The target is BamG1, a predicted NADH-quinone oxidoreductase subunit E.

Target sequence: MEIEKVDQIIDKHNGEVSSLLQIMLDIQSENNWLPKEALGRVSEKLDVPLTRIQHIATFYKAFSLVPKGRHKVHICVGTACHVRGATRILDTVEEAIGIKPGETDLDLKFSLETVNCLGCCALGPVMEVGGKVHGKMSPVKTAEALKTYE

Starting binder: SSAARRRLWNIAFDAAKDWAEKNGFDVEKIRETYSPRNLHELLIFIANFMSRKDFDRFIAKLRAAGAVDDKMVALLYRLFDKLKQ

Computed backbone of the complex, before any changes:
């Protein structure tokens, strides 16, 4: 996140310490997580100890202190997809990319989440990667599709 | 394995909790957010926020406990370097 954008957010709130939480929420909304450099700039501009800001960032569930992988994998595990074998596909993904649902790999390449299947039951089992839908997955197709992402 | 992941999580959390408290992080919220199911998120958090000096000490504790091999250490330092760009 560019420091210029952090400064714009701070200035929108007139650099007021009373707006600290709103400033952090705006950064989270703009960037999807709180980079430590952004928190440092807020600390500097508002004259608030960085340790105070870090405490707030860990205390509230709305904030994320870690980036996600550049490829976001969603596996549908809703009832219709479960009947079609979504658990087997999820197991294949976990093995192939080495992470559990809710995790990001240590190369910051993939993040993995499960979702309920809404409106795509006929395509099940479904894997979505970065908005691209991969329908009618089998273990082999799943492993092959994941290899196409750099 | 699940047992290996839980062991590494326990050692990593114990090695980082005093550092986290000293640096203003809410340790109990870290425990809730980065449970054994989210081992990687804990490791990424540690790599993102620790100084190189603190990270070297953290890695040394993991090695002394036998929790990581050379391959994992190399991966963790690559992660650290990527986050410091």
């Amino acid at each position: 996140m560019e420091i210029e954008k952090v400064d714009q957010i701070i200035d929108k709130h007139n650099g007021e310490v009373s707006s600290l939480l709103q400033i952090m929420l705006d950064i989270q909304s703009e960037n999807n997580w709180l980079p430590k450099e952004a928190l440092g700039r807020v600390s500097e501009k508002l004259d608030v100890p960085l340790t105070r800001i870090q405490h707030i960032a860990t205390f509230y569930k709305a904030f994320s202190l870690v980036p996600k992988g550049r490829h976001k994998v969603h596996i549908c595990v809703g009832t219709a997809c479960h009947v079609r074998g979504a658990t087997r596909i999820l197991d294949t993904v976990e093995e192939a990319i080495g992470i559990k649902p809710g995790e990001t790999d240590l190369d910051l390449k993939f993040s993995l989440e499960t979702v309920n299947c809404l409106g795509c039951c006929a395509l099940g089992p479904v894997m979505e990667v970065g908005g691209k839908v991969h329908g009618k997955m089998s273990p082999v197709k799943t492993a092959e599709a994941l290899k196409t992402y750099e | 394995s699940s047992a290996a992941r839980r062991r590494l999580w326990n050692i990593a959390f114990d090695a980082a909790k005093d550092w986290a408290e000293k640096n203003g992080f809410d340790v109990e919220k870290i425990r809730e957010t980065y449970s054994p199911r989210n081992l990687h998120e804990l490791l990424i958090f540690i790599a993102n926020f620790m100084s190189r000096k603190d990270f070297d000490r953290f890695i040394a504790k993991l090695r002394a406990a036998g929790a990581v091999d050379d391959k994992m250490v190399a991966l963790l330092y690559r992660l650290f370097d990527k986050l410091k760009q």

All structures and binding effects described here are computed predictions, not measurements.

The first mutant has asparagine in place of the binder's Phe25, a loop residue resting on the target's Gln54, Thr58 and Leu65, and methionine in place of Leu43, which meets target Leu106 from helix 3. The way I see it, the pair is a large loss for predicted binding. No reliable bound arrangement emerges, perhaps because a small amide cannot replace the aromatic ring. The starting binder remains the incumbent, the best design so far.

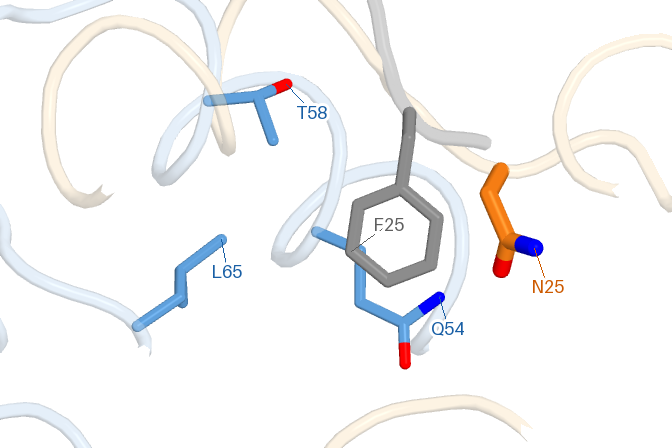
Asparagine (orange) in place of Phe25 (gray), overlaid on the earlier pose, with target Gln54, Thr58 and Leu65 (blue). These views use one predicted model apiece and draw its polar contacts as dashes; some don't hold up in repeat predictions, and the text doesn't count them.

Next comes tryptophan in place of Arg5, which touches target Lys100 and salt-bridges Glu103 from helix 1, with histidine in place of Lys84, near target Lys36 from helix 5. Swap these in and the design ends up a stronger predicted binder, and the new incumbent. Trp5 finds no lasting contact, but His84 settles against Lys36, which also gains a hydrogen bond from binder Asn48. Relieving repulsion between two lysines may outweigh the lost salt bridge.

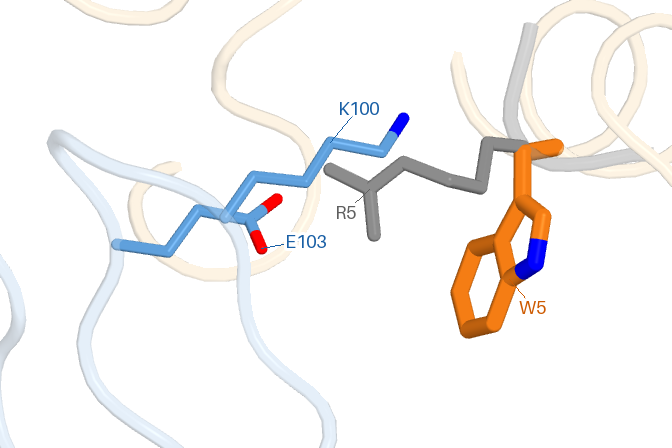
Tryptophan in place of Arg5, with target Lys100 and Glu103.

Helix 3 now takes tyrosine in place of His40, leucine in place of Glu41 and tyrosine in place of Phe45. His40 and Glu41 touch target Glu103 and hydrogen-bond to the Thr104 backbone, while Phe45 meets target Leu65. Computed for this trio: much weaker binding. Tyr40 reaches target Ile99 and Tyr45 keeps Leu65, but Leu41 only grazes the surface. Losing both bonds to Thr104 is a plausible cause.

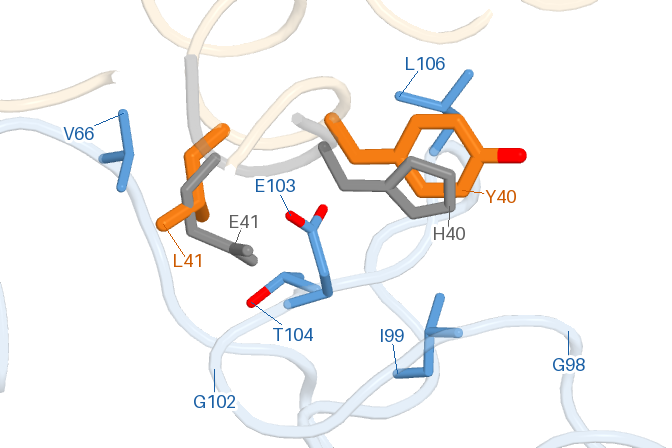
Tyrosine and leucine in place of His40 and Glu41, with target Ile99, Glu103, Thr104 and Leu106.

Consider tyrosine in place of Asn38, a loop residue skimming target Gly102; tyrosine in place of Ile44, nestled among target Val66, Pro67, Thr104, Leu106 and Leu108; and aspartate in place of His84, beside target Lys36. Against the target, these make for a far worse predicted binder. The complex cannot be modelled with confidence, possibly because tyrosine overfills the hollow that Ile44 occupies.

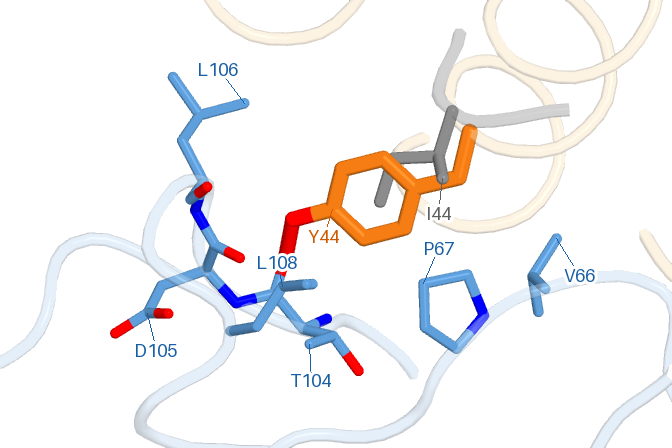
Tyrosine in place of Ile44, with target Val66, Pro67, Leu106 and Leu108.

Another mutant puts glycine in place of Phe25, glutamate in place of Ile30 in helix 2, and valine in place of Leu83 in helix 5. Phe25 covers target Gln54 and Thr58, Ile30 brushes Thr58, and Leu83 lies against target Pro67 and Leu108. It would seem that these mutations leave predicted affinity far lower. The binder shifts, losing backbone hydrogen bonds to target Gln54 and His55, and Val83 retains only Pro67. Smaller side chains probably loosen two anchors at once.

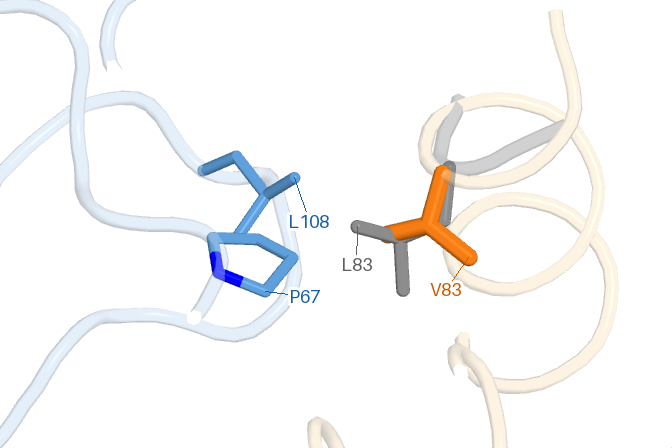
Valine in place of Leu83, the old binder overlaid on the new pose, with target Pro67 and Leu108.

Now try arginine in place of Lys22, at the fringe of target Thr51, and histidine in place of Leu75, which contacts target Leu106 from helix 5. As I see it, this is essentially a non-event for predicted binding, and the incumbent stays. Arg22 remains peripheral, while His75 keeps Leu106 and hydrogen-bonds to target Asp107. That bond may merely repay the cost of taking polar groups out of water.

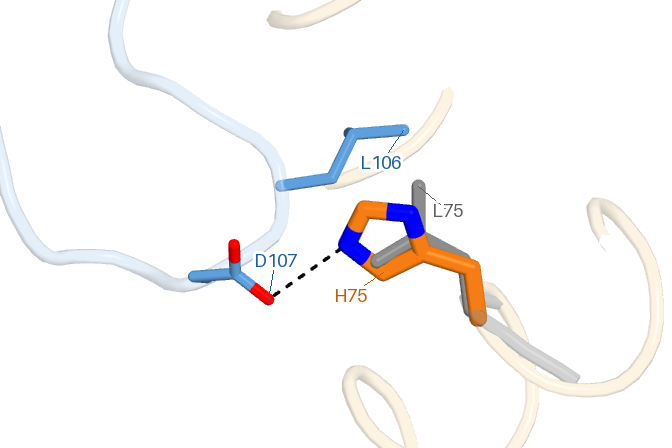
Histidine in place of Leu75, with target Leu106 and Asp107.

The next mutant carries aspartate in place of Gly24, whose backbone pairs with that of target His55; asparagine in place of Lys29, which lies across target Thr58 and Phe59; and tyrosine in place of Lys82, which salt-bridges target Asp107. Swap them in and the binder ends up much weaker in prediction. Asn29 bonds to Thr58 but gives up Phe59, and Tyr82 trades Asp107 for target Leu108. Backbone bonds to target Gln54 and Thr58 also vanish nearby, suggesting that the loop benefits from glycine's flexibility.

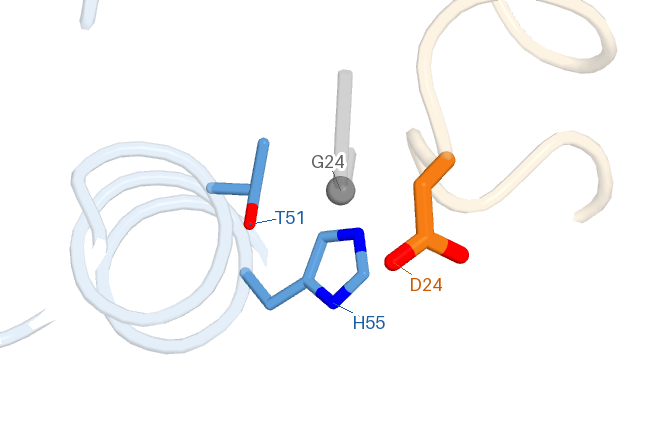
Aspartate in place of Gly24, with target Thr51 and His55.

Histidine in place of Gly24, the partner of target His55, comes with serine in place of Leu83, which contacts target Lys36, Pro67 and Leu108. Computed for the pair: far weaker binding. His24 preserves the backbone bond and adds target Thr51, whereas Ser83 hardly reaches the target and binder Asn48 releases Lys36. Lost nonpolar contact at position 83 looks the likelier explanation.

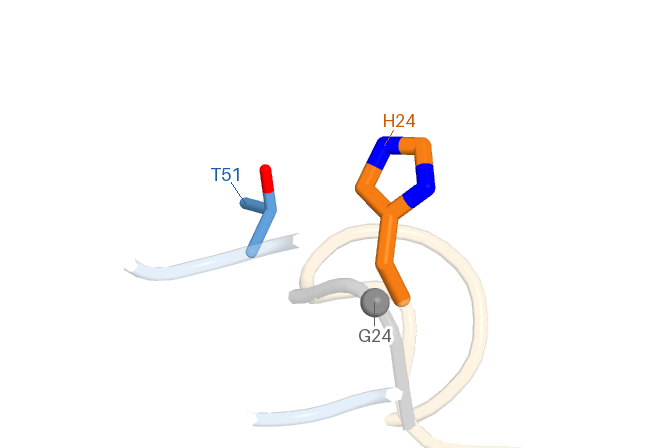
Histidine in place of Gly24, with target Thr51.

Asparagine in place of Phe25, the ring on target Gln54 and Thr58, returns alongside phenylalanine in place of Tyr34, a loop residue lightly touching target Leu65 and Val66. Against the target, this makes for a much worse modelled binder. Again no dependable pose appears. Since both mutants carrying Asn25 behave alike, suspicion falls there, although neither isolates it.

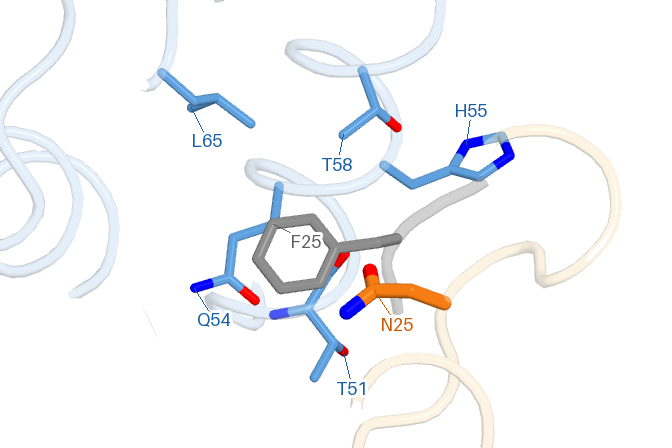
Asparagine in place of Phe25, with target Gln54, His55, Thr58 and Leu65.

Take serine in place of Asp26, asparagine in place of Glu41, and tyrosine in place of Phe55. Asp26 touches target His55 and Thr58 from the loop, Glu41 meets target Glu103 and Thr104, and Phe55 in helix 4 has no stable target contact. It would seem that this set leaves predicted affinity higher, so it becomes the incumbent. Asn41 touches target Val66 and hydrogen-bonds to the backbones of Gly102 and Thr104, while binder Leu39 and His40 gain backbone bonds to Glu103. Ser26 still holds Thr58, and Tyr55 stays uninvolved. A short, neutral amide probably suits this acidic neighborhood better than glutamate.

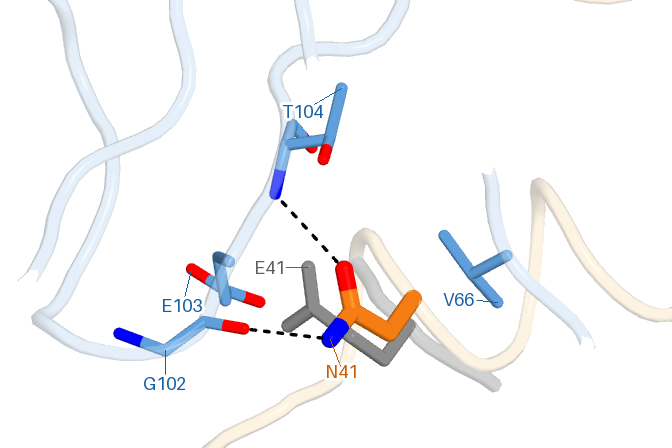
Asparagine in place of Glu41, with target Val66, Gly102, Glu103 and Thr104.

Onto this design go lysine in place of Asn41, the partner of target Gly102 and Thr104; tryptophan in place of Phe49, which meets target Lys36, Leu39 and Leu65; and methionine in place of Leu79, against target Leu106 and Leu108. The way I see it, this is a heavy loss for predicted binding. Trp49 adds contacts and Met79 keeps both leucines, but Lys41 retains only target Val66. Lysine is probably too long to reproduce asparagine's hydrogen bonds.

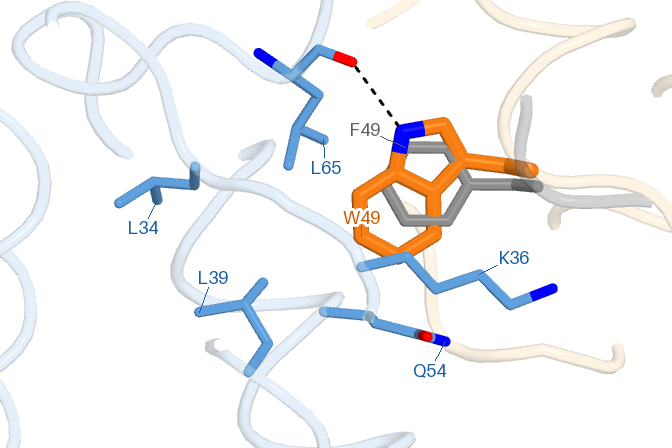
Tryptophan in place of Phe49, with target Lys36, Leu39, Gln54 and Leu65.

Histidine in place of Arg37, a loop residue glancing off target Lys100 and Glu103, accompanies isoleucine in place of Asn41, which bonds to the target's backbone. Swap in both and the design ends up a far weaker predicted binder. His37 stays marginal. Ile41 touches target Val66, but its side chain cannot hydrogen-bond, which likely accounts for much of the drop.

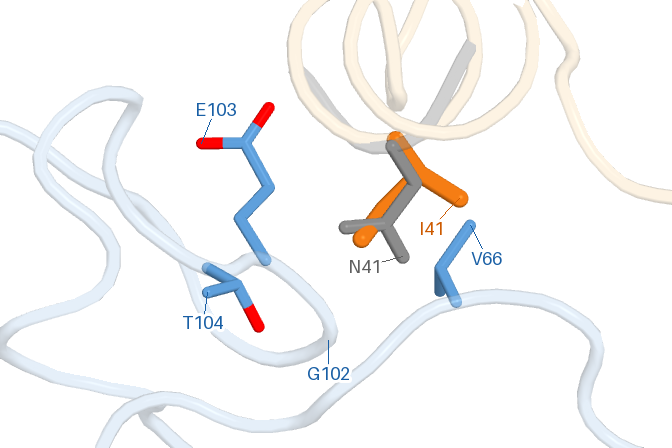
Isoleucine in place of Asn41, with target Val66, Gly102, Glu103 and Thr104.

Next is leucine in place of Phe25, on target Gln54 and Thr58, with tryptophan in place of Asn41, beside target Gly102 and Thr104. Computed for these mutations: much weaker binding. No trustworthy complex results. Tryptophan may be too bulky for asparagine's niche, and leucine may be a poor substitute for a flat ring.

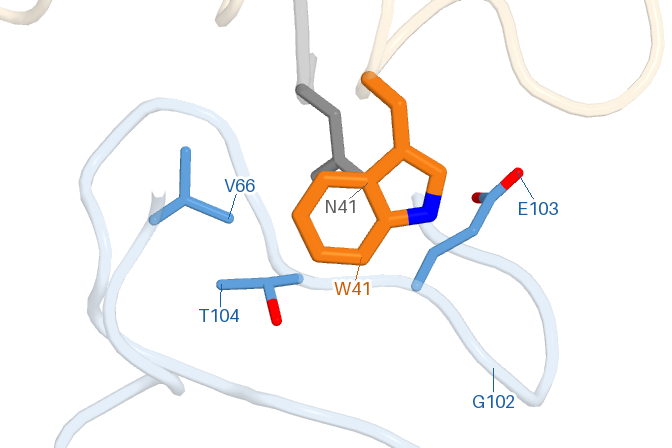
Tryptophan in place of Asn41, with target Val66, Gly102, Glu103 and Thr104.

Three neighbors of target Leu106 change together: valine in place of His40, phenylalanine in place of Leu43, and isoleucine in place of Leu79. His40 also touches target Ile99 and hydrogen-bonds to Glu103. Against the target, the trio makes for a far worse predicted binder. Val40 loses Ile99 and the hydrogen bonds, Phe43 scarcely meets Leu106, and Ile79 keeps its partners. Hydrophobicity apparently cannot replace shape and polar pairing here.

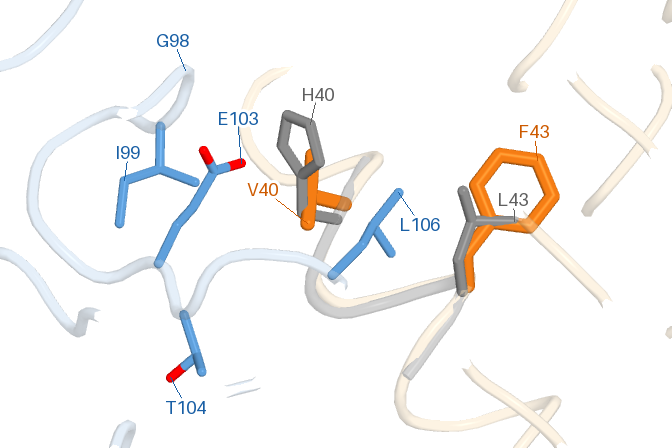
Valine and phenylalanine in place of His40 and Leu43, with target Ile99, Glu103 and Leu106.

Now place arginine in place of Phe25, against target Gln54 and Thr58, and lysine in place of Leu79, against target Leu106 and Leu108. It would seem that the pair leaves expected affinity much lower. With no convincing pose, contacts offer no explanation, though burying charges where nonpolar groups sat is probably costly.

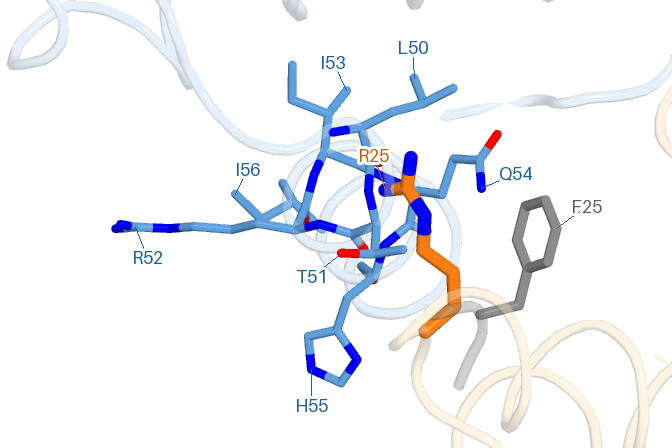
Arginine in place of Phe25, overlaid on the earlier pose, with target Leu50 through Ile56.

Helix 5 receives methionine in place of Leu76, which just brushes target Leu106, and tryptophan in place of Leu83, which contacts target Lys36 and Leu108. As I read it, this is a loss for predicted binding. Met76 has no persistent contact, and Trp83 spreads over target Trp33, Pro67 and Leu108. Meanwhile binder Ile44 loses Pro67 and binder Asn48 its bond to Lys36, so the large ring may displace its neighbors.

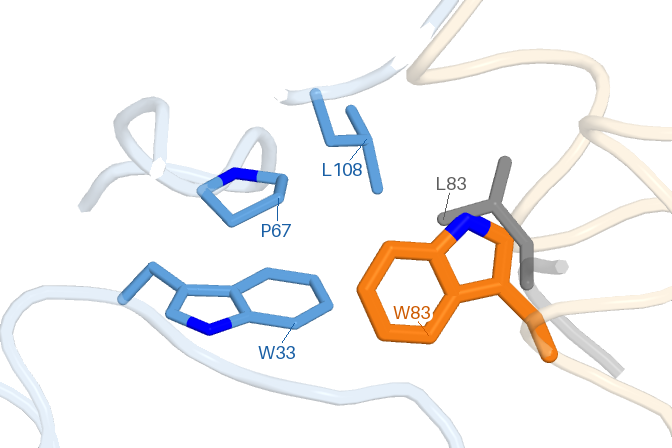
Tryptophan in place of Leu83, with target Trp33, Pro67 and Leu108.

The best design overall carries Trp5, Ser26, Asn41, Tyr55 and His84. It is predicted to bind far better than the start, with a confidently modelled interface.

Final binder: SSAAWRRLWNIAFDAAKDWAEKNGFSVEKIRETYSPRNLHNLLIFIANFMSRKDYDRFIAKLRAAGAVDDKMVALLYRLFDKLHQ

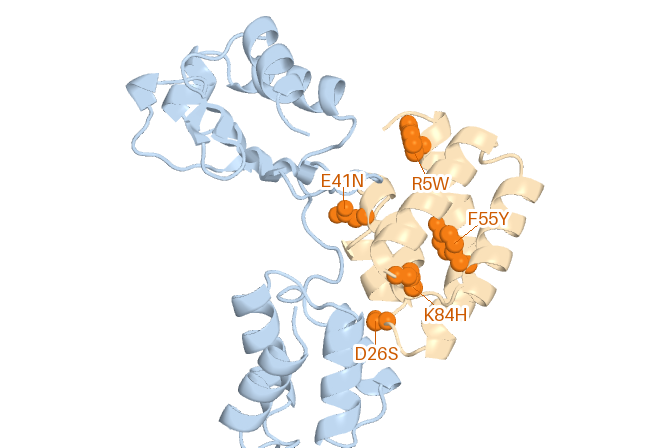
The final complex, target pale blue and binder pale orange, with side chains that differ from the start as orange spheres.

The predictions favor a binder that holds the target's Gln54, His55 and Thr58 with a loop bearing Gly24 and Phe25, and meets the target's Gly102 to Thr104 stretch with the hydrogen-bonding His40 and Asn41. They favor aliphatic Leu43, Ile44, Leu79 and Leu83 around target Leu106 and Leu108, aromatic Phe45 and Phe49 on target Leu65, and a largely neutral residue at position 84 beside target Lys36. Binder positions 22 and 75 appear more tolerant.

Because the mutations come in groups, each preference is an inference. With that caution, the predictions argue against replacing Phe25, putting charged or hydrophobic side chains at position 41, enlarging Ile44, making Leu83 smaller or bulkier, and adding contacts at the expense of hydrogen bonds to the target's backbone.